Editing an antibody against a putative acyl carrier protein

The target is a putative acyl carrier protein from the Telluria group.

Target sequence: MDIAEKTRLLAEMLEVDASEVHADTELESFSTWDSMATLSLIALLEEHFGRSDIDGTQIRHMKKVDDIFKVMEK

Starting antibody Fv, numbered sequentially along each chain: VH: QVQLVQSGGEVKKPGASVKVSCKASGYTGAFDVYSWVRQAPGQGLEWMGWILQKYGKANYEQKFQGRVTMTTDTSTGTAYMELRSLTSDDTAVYYCARWTRFYKGGSSAAQLGVWGQGTTVTVSS VL: DIQLTQSPDSLAVSLGERATINCKSSQSLLYDNNGKNDLAWYQQKPGQPPKLLIYWASNLASGVPDRFSGSGSGTDFTLTISSLQAEDVAVYYCQQDYSLPLTFGGGTKVDIK

Backbone model:
Amino acid sequence: MDIAEKTRLLAEMLEVDASEVHADTELESFSTWDSMATLSLIALLEEHFGRSDIDGTQIRHMKKVDDIFKVMEK
Amino acid sequence: QVQLVQSGGEVKKPGASVKVSCKASGYTGAFDVYSWVRQAPGQGLEWMGWILQKYGKANYEQKFQGRVTMTTDTSTGTAYMELRSLTSDDTAVYYCARWTRFYKGGSSAAQLGVWGQGTTVTVSS
Amino acid sequence: DIQLTQSPDSLAVSLGERATINCKSSQSLLYDNNGKNDLAWYQQKPGQPPKLLIYWASNLASGVPDRFSGSGSGTDFTLTISSLQAEDVAVYYCQQDYSLPLTFGGGTKVDIK
Repeated sequence: MDIAEKTRLLAEMLEVDASEVHADTELESFSTWDSMATLSLIALLEEHFGRSDIDGTQIRHMKKVDDIFKVMEK
Repeated sequence: QVQLVQSGGEVKKPGASVKVSCKASGYTGAFDVYSWVRQAPGQGLEWMGWILQKYGKANYEQKFQGRVTMTTDTSTGTAYMELRSLTSDDTAVYYCARWTRFYKGGSSAAQLGVWGQGTTVTVSS
Repeated sequence: DIQLTQSPDSLAVSLGERATINCKSSQSLLYDNNGKNDLAWYQQKPGQPPKLLIYWASNLASGVPDRFSGSGSGTDFTLTISSLQAEDVAVYYCQQDYSLPLTFGGGTKVDIK
């Protein structure tokens, strides 16, 4: 999955415009970076990338969009 | 605003199954999350599991694992919970509840902010 | 699993007086990254679904009267009704969404003395 598709998928999950989502963007800058986003991201990683090894604690410690991009891999 | 309307009450015999529907009206998003919570007569609230609408992915409380199936139909905006192999201990009101965002100081909290009216399931011989 | 223990199980308070309900978590509900506690309070009146009162331990949900307040952090939380009204007769539940499974406290029934 290329960066453009990763960006679109995260923008949909976070309910923001894709133009607001960049690798260096702070996750806390999104008002929607909350517990629902954490659970949605766990499901997203499992569905699209087969990752079931990323838990809520790891996600809660993420700071930037690039931290998510690094785990959006099979 | 979102409203959740559940299917009507049901009377079942032990060993049967029940399937409760929960239809959302108003604005909904692709990443909507629904919880199912039940309450036996005179008892507290018991979380049964949740489902993420976009992927149809459910996570069940261990007590219900193997007996419950949660699904969504995105074309109708409806969530379903099916509980199988009913016993009298399953007599309860069954609620669907949707995670709703609340905003403070540039951040949000997602909590069970919207609840259906409840569906009474009575299991008797 | 995170267990939530409420106390007391029931409480009788005179109209206009303060009601205090406690919730203790078996582990911390504090988020490392934002300093918020994943603890909510719900009110349930007979024959009705639960209604969200408080999120993040201390923030009022929309439309909730300001006589309701929440406090606490980590493992110890309190719901306070500063001046009990007749319509506040209900069962109150704490709930955590820090981790799955979501869990509720056992409830606290509030009555008028």

All structures, and all verdicts on whether binding rises, falls or holds, are computed rather than measured.

Round 1. Heavy K104, in CDR-H3, has no lasting contact with the target. Is K104Y predicted to improve binding?

Result: No, it is neither better nor worse, and the starting design remains the parent. The tyrosine also stays clear of the target. Nearby, heavy S108 loses hydrogen bonds while heavy Y103 gains one to target E15, changes that may offset each other.

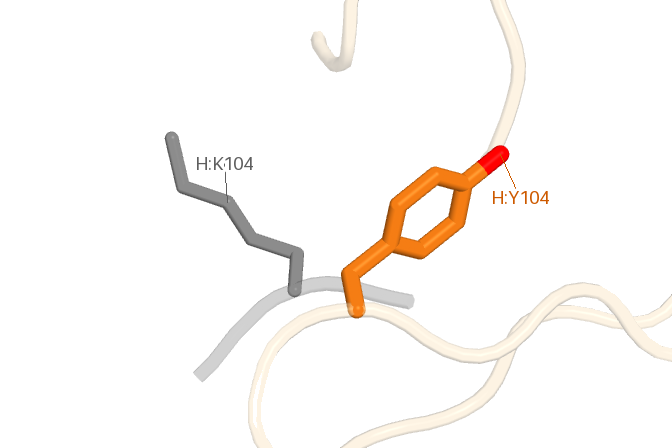
Heavy K104Y, with the old binder laid onto the new pose, the old side chain gray, the new one orange, and no target residue (blue in these close-ups) near enough to draw. Each close-up shows one of several predicted models, with close polar atoms joined by dashes; some don't hold up in repeat predictions, and the text doesn't count them.

Round 2. Heavy S108, in CDR-H3, hydrogen-bonds to target D34 and the backbone of target S31. Does S108A reduce predicted affinity?

Result: Yes, it reduces it, so the parent stays. Alanine keeps the backbone-to-backbone bond with target S31 but loses the other bonds, which probably depend on the serine hydroxyl.

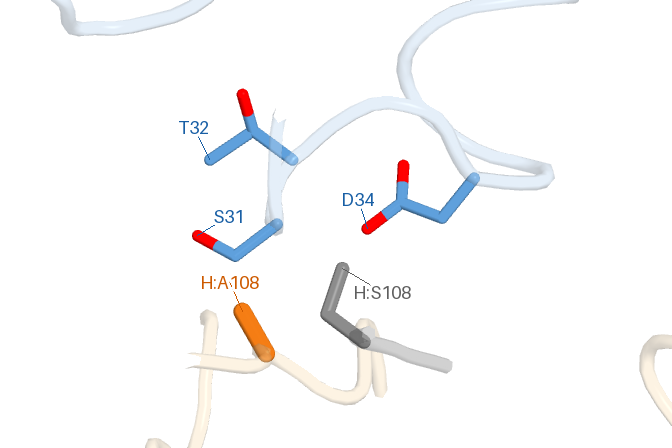
Heavy S108A with target S31, T32 and D34.

Round 3. Heavy G113, in CDR-H3, makes no consistent target contact. In which direction does G113D push predicted binding?

Result: Downward, and the edit is dropped. Aspartate makes no consistent contact either, but heavy Y103 and S108 lose their hold on target S31. Replacing the flexible glycine may reshape the loop.

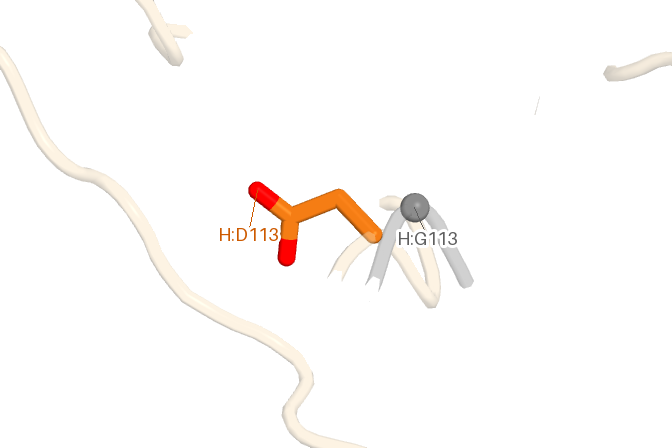
Heavy G113D, with no target residue near enough to draw.

Round 4. Heavy R101, in CDR-H3, forms salt bridges with target E15 and D34, hydrogen-bonds to the T32 backbone and lies against T32, D34 and M36. Does R101E represent a predicted improvement?

Result: No, a large regression, and the parent is unchanged. The variant cannot be placed on the target with confidence, so its contacts are unknown. A negative charge would likely be repelled by the acidic residues that arginine pairs with.

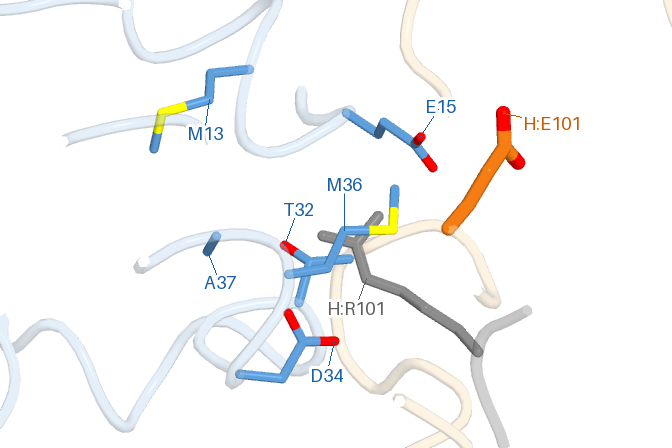
Heavy R101E, laid onto the earlier design's pose, with target M13, E15, T32, D34, M36 and A37.

Round 5. Heavy A30, in CDR-H1, only grazes target E12. Does A30S reduce computed affinity?

Result: No, it raises it, and this variant becomes the parent. Serine also just brushes target E12. A hydroxyl may suit that acidic neighbor, but the contacts do not explain the gain.

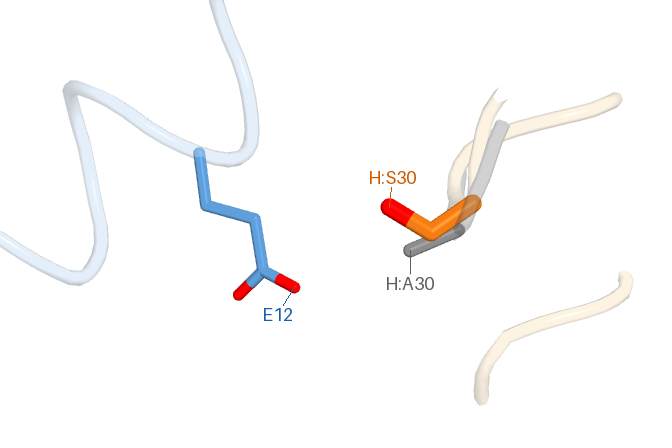
Heavy A30S with target E12.

Round 6. Heavy S107, in CDR-H3, makes glancing contact with target S31. Which way does S107G move modelled binding?

Result: Downward, so serine stays. Glycine keeps the same faint contact, leaving the drop unexplained, though it may make the loop too flexible.

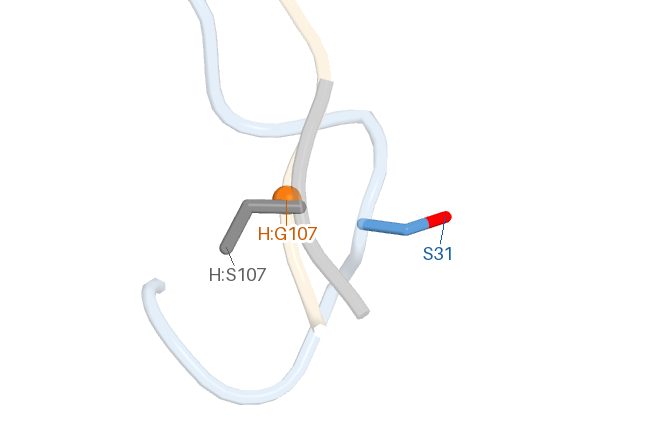
Heavy S107G with target S31.

Round 7. Heavy V33, in CDR-H1, rests against target M36. Is V33T expected to improve binding?

Result: No, it is about the same, and the edit is not kept. Threonine still meets target M36, probably because it closely matches valine in size and branching.

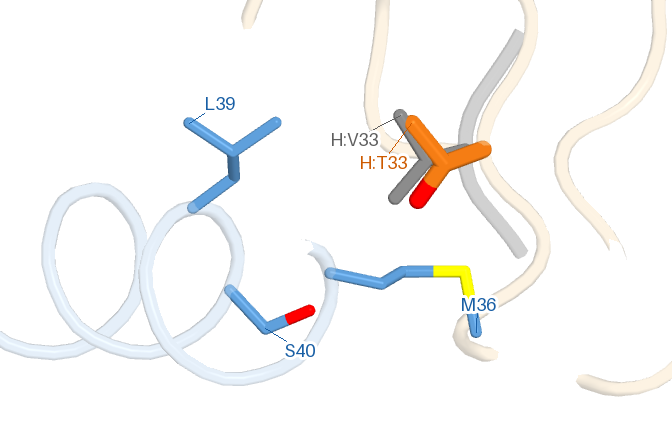
Heavy V33T with target M36, L39 and S40.

Round 8. In the parent carrying heavy A30S, heavy S108 hydrogen-bonds to target D34 and the S31 backbone. Does S108A reduce predicted affinity in this setting?

Result: Yes, and it is set aside. Again only the backbone-to-backbone bond survives, and heavy R101 also sits less snugly against target D34. The repeat supports a role for the hydroxyl.

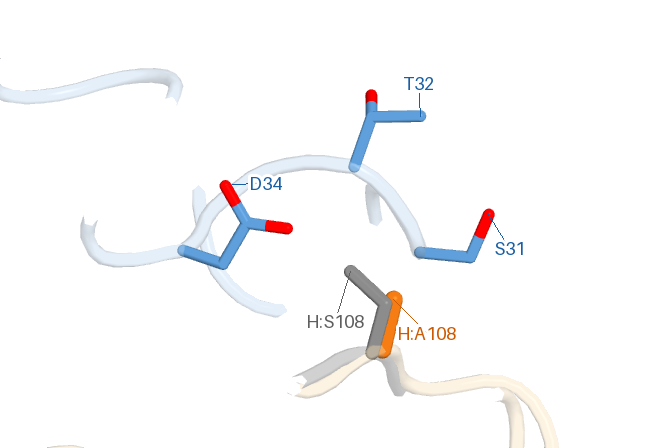
Heavy S108A with target S31, T32 and D34.

Round 9. Heavy Y55, in CDR-H2, lies across target A43, L44, E47 and H48 and hydrogen-bonds to H48. In which direction does Y55L push computed binding?

Result: Downward, so tyrosine stays. Leucine still reaches target L44, E47 and H48 but loses A43 and the hydrogen bond. The broad ring probably covers this helical surface better.

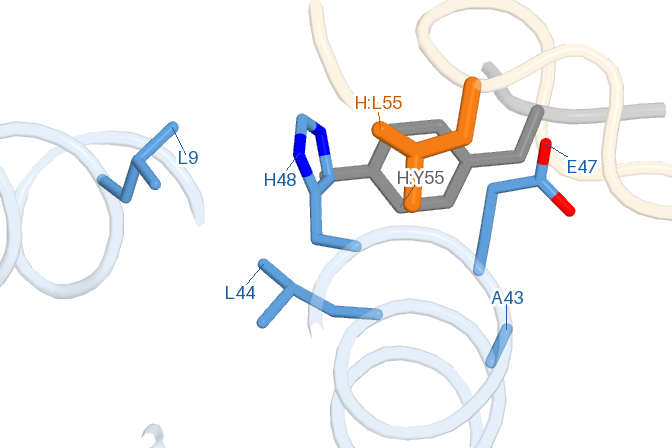
Heavy Y55L with target L9, A43, L44, E47 and H48.

Round 10. Heavy F31, in CDR-H1, sits against target E12, M13 and S40. Does F31S improve predicted binding?

Result: No, it is neither better nor worse, and the parent stands. Serine gives up those contacts and merely skims target M36. The ring may contribute little, or new contacts elsewhere, heavy K57 with target E46 and light N33 with target E28, may compensate.

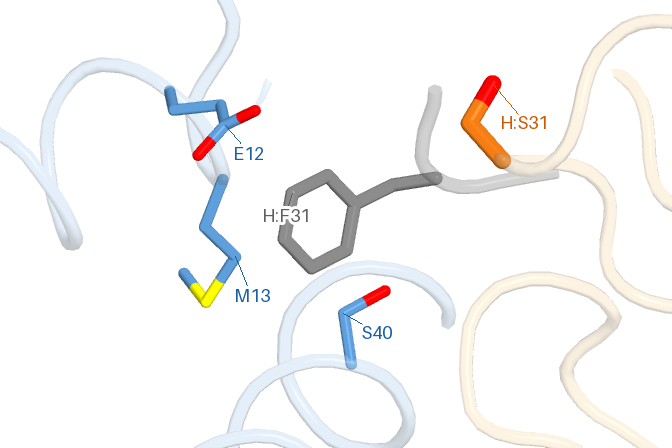
Heavy F31S with target E12, M13 and S40.

Round 11. Heavy R101 bridges target E15 and D34 and also contacts T32 and M36. Does R101H reduce modelled affinity?

Result: Yes, it reduces it, and arginine is retained. Histidine touches target T32 and hydrogen-bonds to D34, but the salt bridges and the M36 contact vanish. Together with R101E, this suggests a need for a long, positively charged side chain.

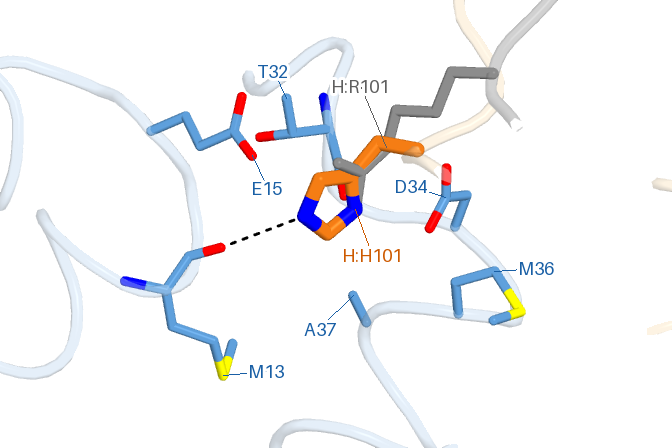
Heavy R101H with target M13, E15, T32, D34, M36 and A37.

Round 12. Heavy Y103, in CDR-H3, leans on target S31. Where does Y103N take predicted binding?

Result: Downward, and the edit is discarded. Asparagine holds no lasting contact, and heavy R101 fits less closely against target D34. The larger ring may both reach the target and brace the loop.

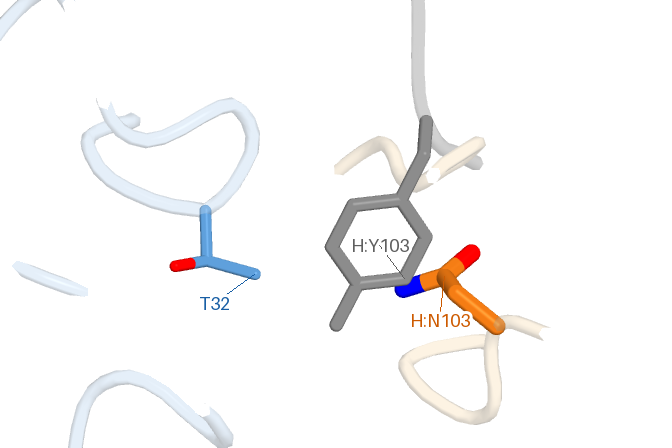
Heavy Y103N, with the old binder laid onto the new pose, beside target T32.

Round 13. Light Y31, in CDR-L1, lies against target R60 and hydrogen-bonds to its backbone. Is light Y31L a predicted improvement?

Result: No, binding stays about level, and the parent is kept. Leucine preserves the contact with target R60 without the hydrogen bond, while light D32 gains a bond to target H61. Nonpolar bulk seems sufficient here.

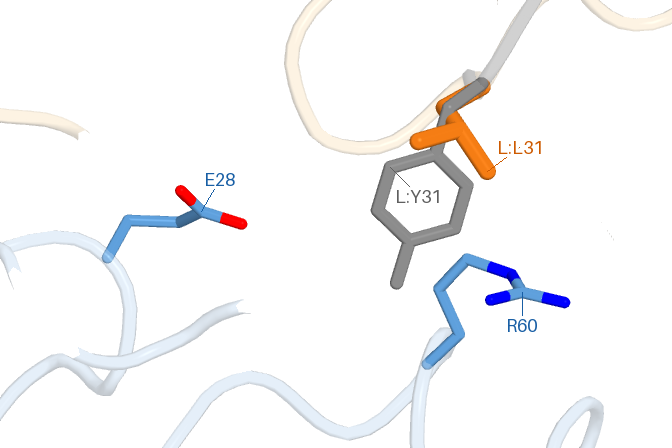
Light Y31L with target E28 and R60.

Round 14. Heavy V33 contacts target M36. Does V33I reduce expected affinity?

Result: No, it raises it, and this variant becomes the parent. Isoleucine reaches target L39 as well as M36, and heavy W50 gains contact with target I42. Since valine-sized threonine made little difference, the extra carbon probably helps by filling space against this hydrophobic patch.

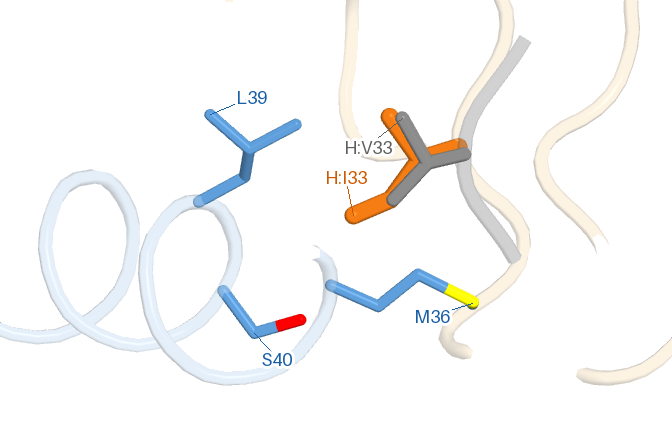
Heavy V33I with target M36, L39 and S40.

Round 15. Heavy G106, in CDR-H3, just brushes target S31. In which direction does G106Q push predicted binding?

Result: Downward, so glycine stays. Glutamine adds no real contact, while heavy W50 loses target I42 and heavy A110 loses target D34. The loop may need a shape that glycine adopts more easily.

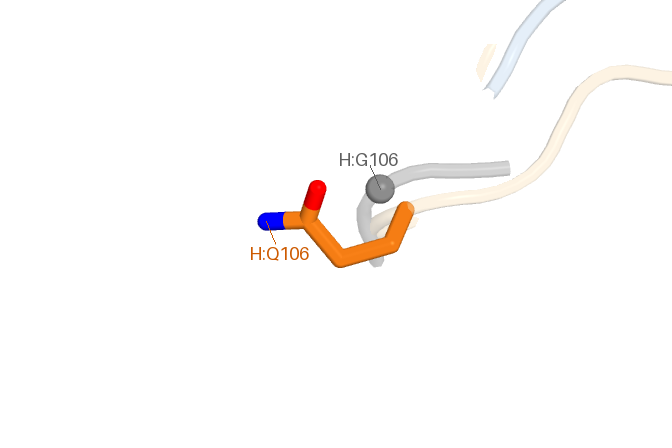
Heavy G106Q, with no target residue near enough to draw.

The best design carries heavy A30S+V33I. It is predicted to bind far better than the start, with a confidently modelled interface.

Final sequence: VH: QVQLVQSGGEVKKPGASVKVSCKASGYTGSFDIYSWVRQAPGQGLEWMGWILQKYGKANYEQKFQGRVTMTTDTSTGTAYMELRSLTSDDTAVYYCARWTRFYKGGSSAAQLGVWGQGTTVTVSS VL: DIQLTQSPDSLAVSLGERATINCKSSQSLLYDNNGKNDLAWYQQKPGQPPKLLIYWASNLASGVPDRFSGSGSGTDFTLTISSLQAEDVAVYYCQQDYSLPLTFGGGTKVDIK

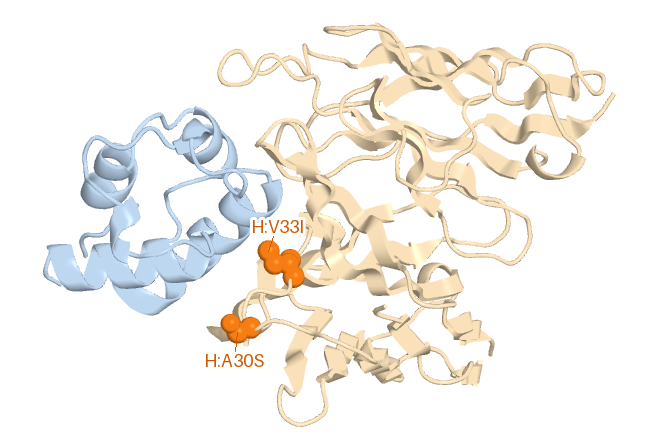
The whole final complex, with the target pale blue, the binder pale orange and the side chains changed from the start as orange spheres.

The predictions favor a binder that covers the target's hydrophobic helix face while answering the acidic residues beside it. Target M36, L39 and I42 are covered by heavy I33, W50 and W99, with isoleucine preferred to valine or threonine at heavy 33. Further along, target A43, L44, E47 and H48 favor tyrosine over leucine at heavy 55. Target E15 and D34 call for arginine at heavy 101, supported by a serine hydroxyl at heavy 108 and tyrosine at heavy 103 near target S31. Serine is favored over alanine at heavy 30, for unclear reasons.

Modelled salt bridges also join heavy K54 to target E12, heavy K57 to target E47 and light D38 to target R60, though no round edits them. Heavy 31, heavy 104 and light 31 tolerate the substitutions tried.

Above all, the predictions argue against a negative charge at heavy 101. They also disfavor adding or removing glycines at heavy 106, 107 and 113, where CDR-H3 seems sensitive even with little or no direct target contact.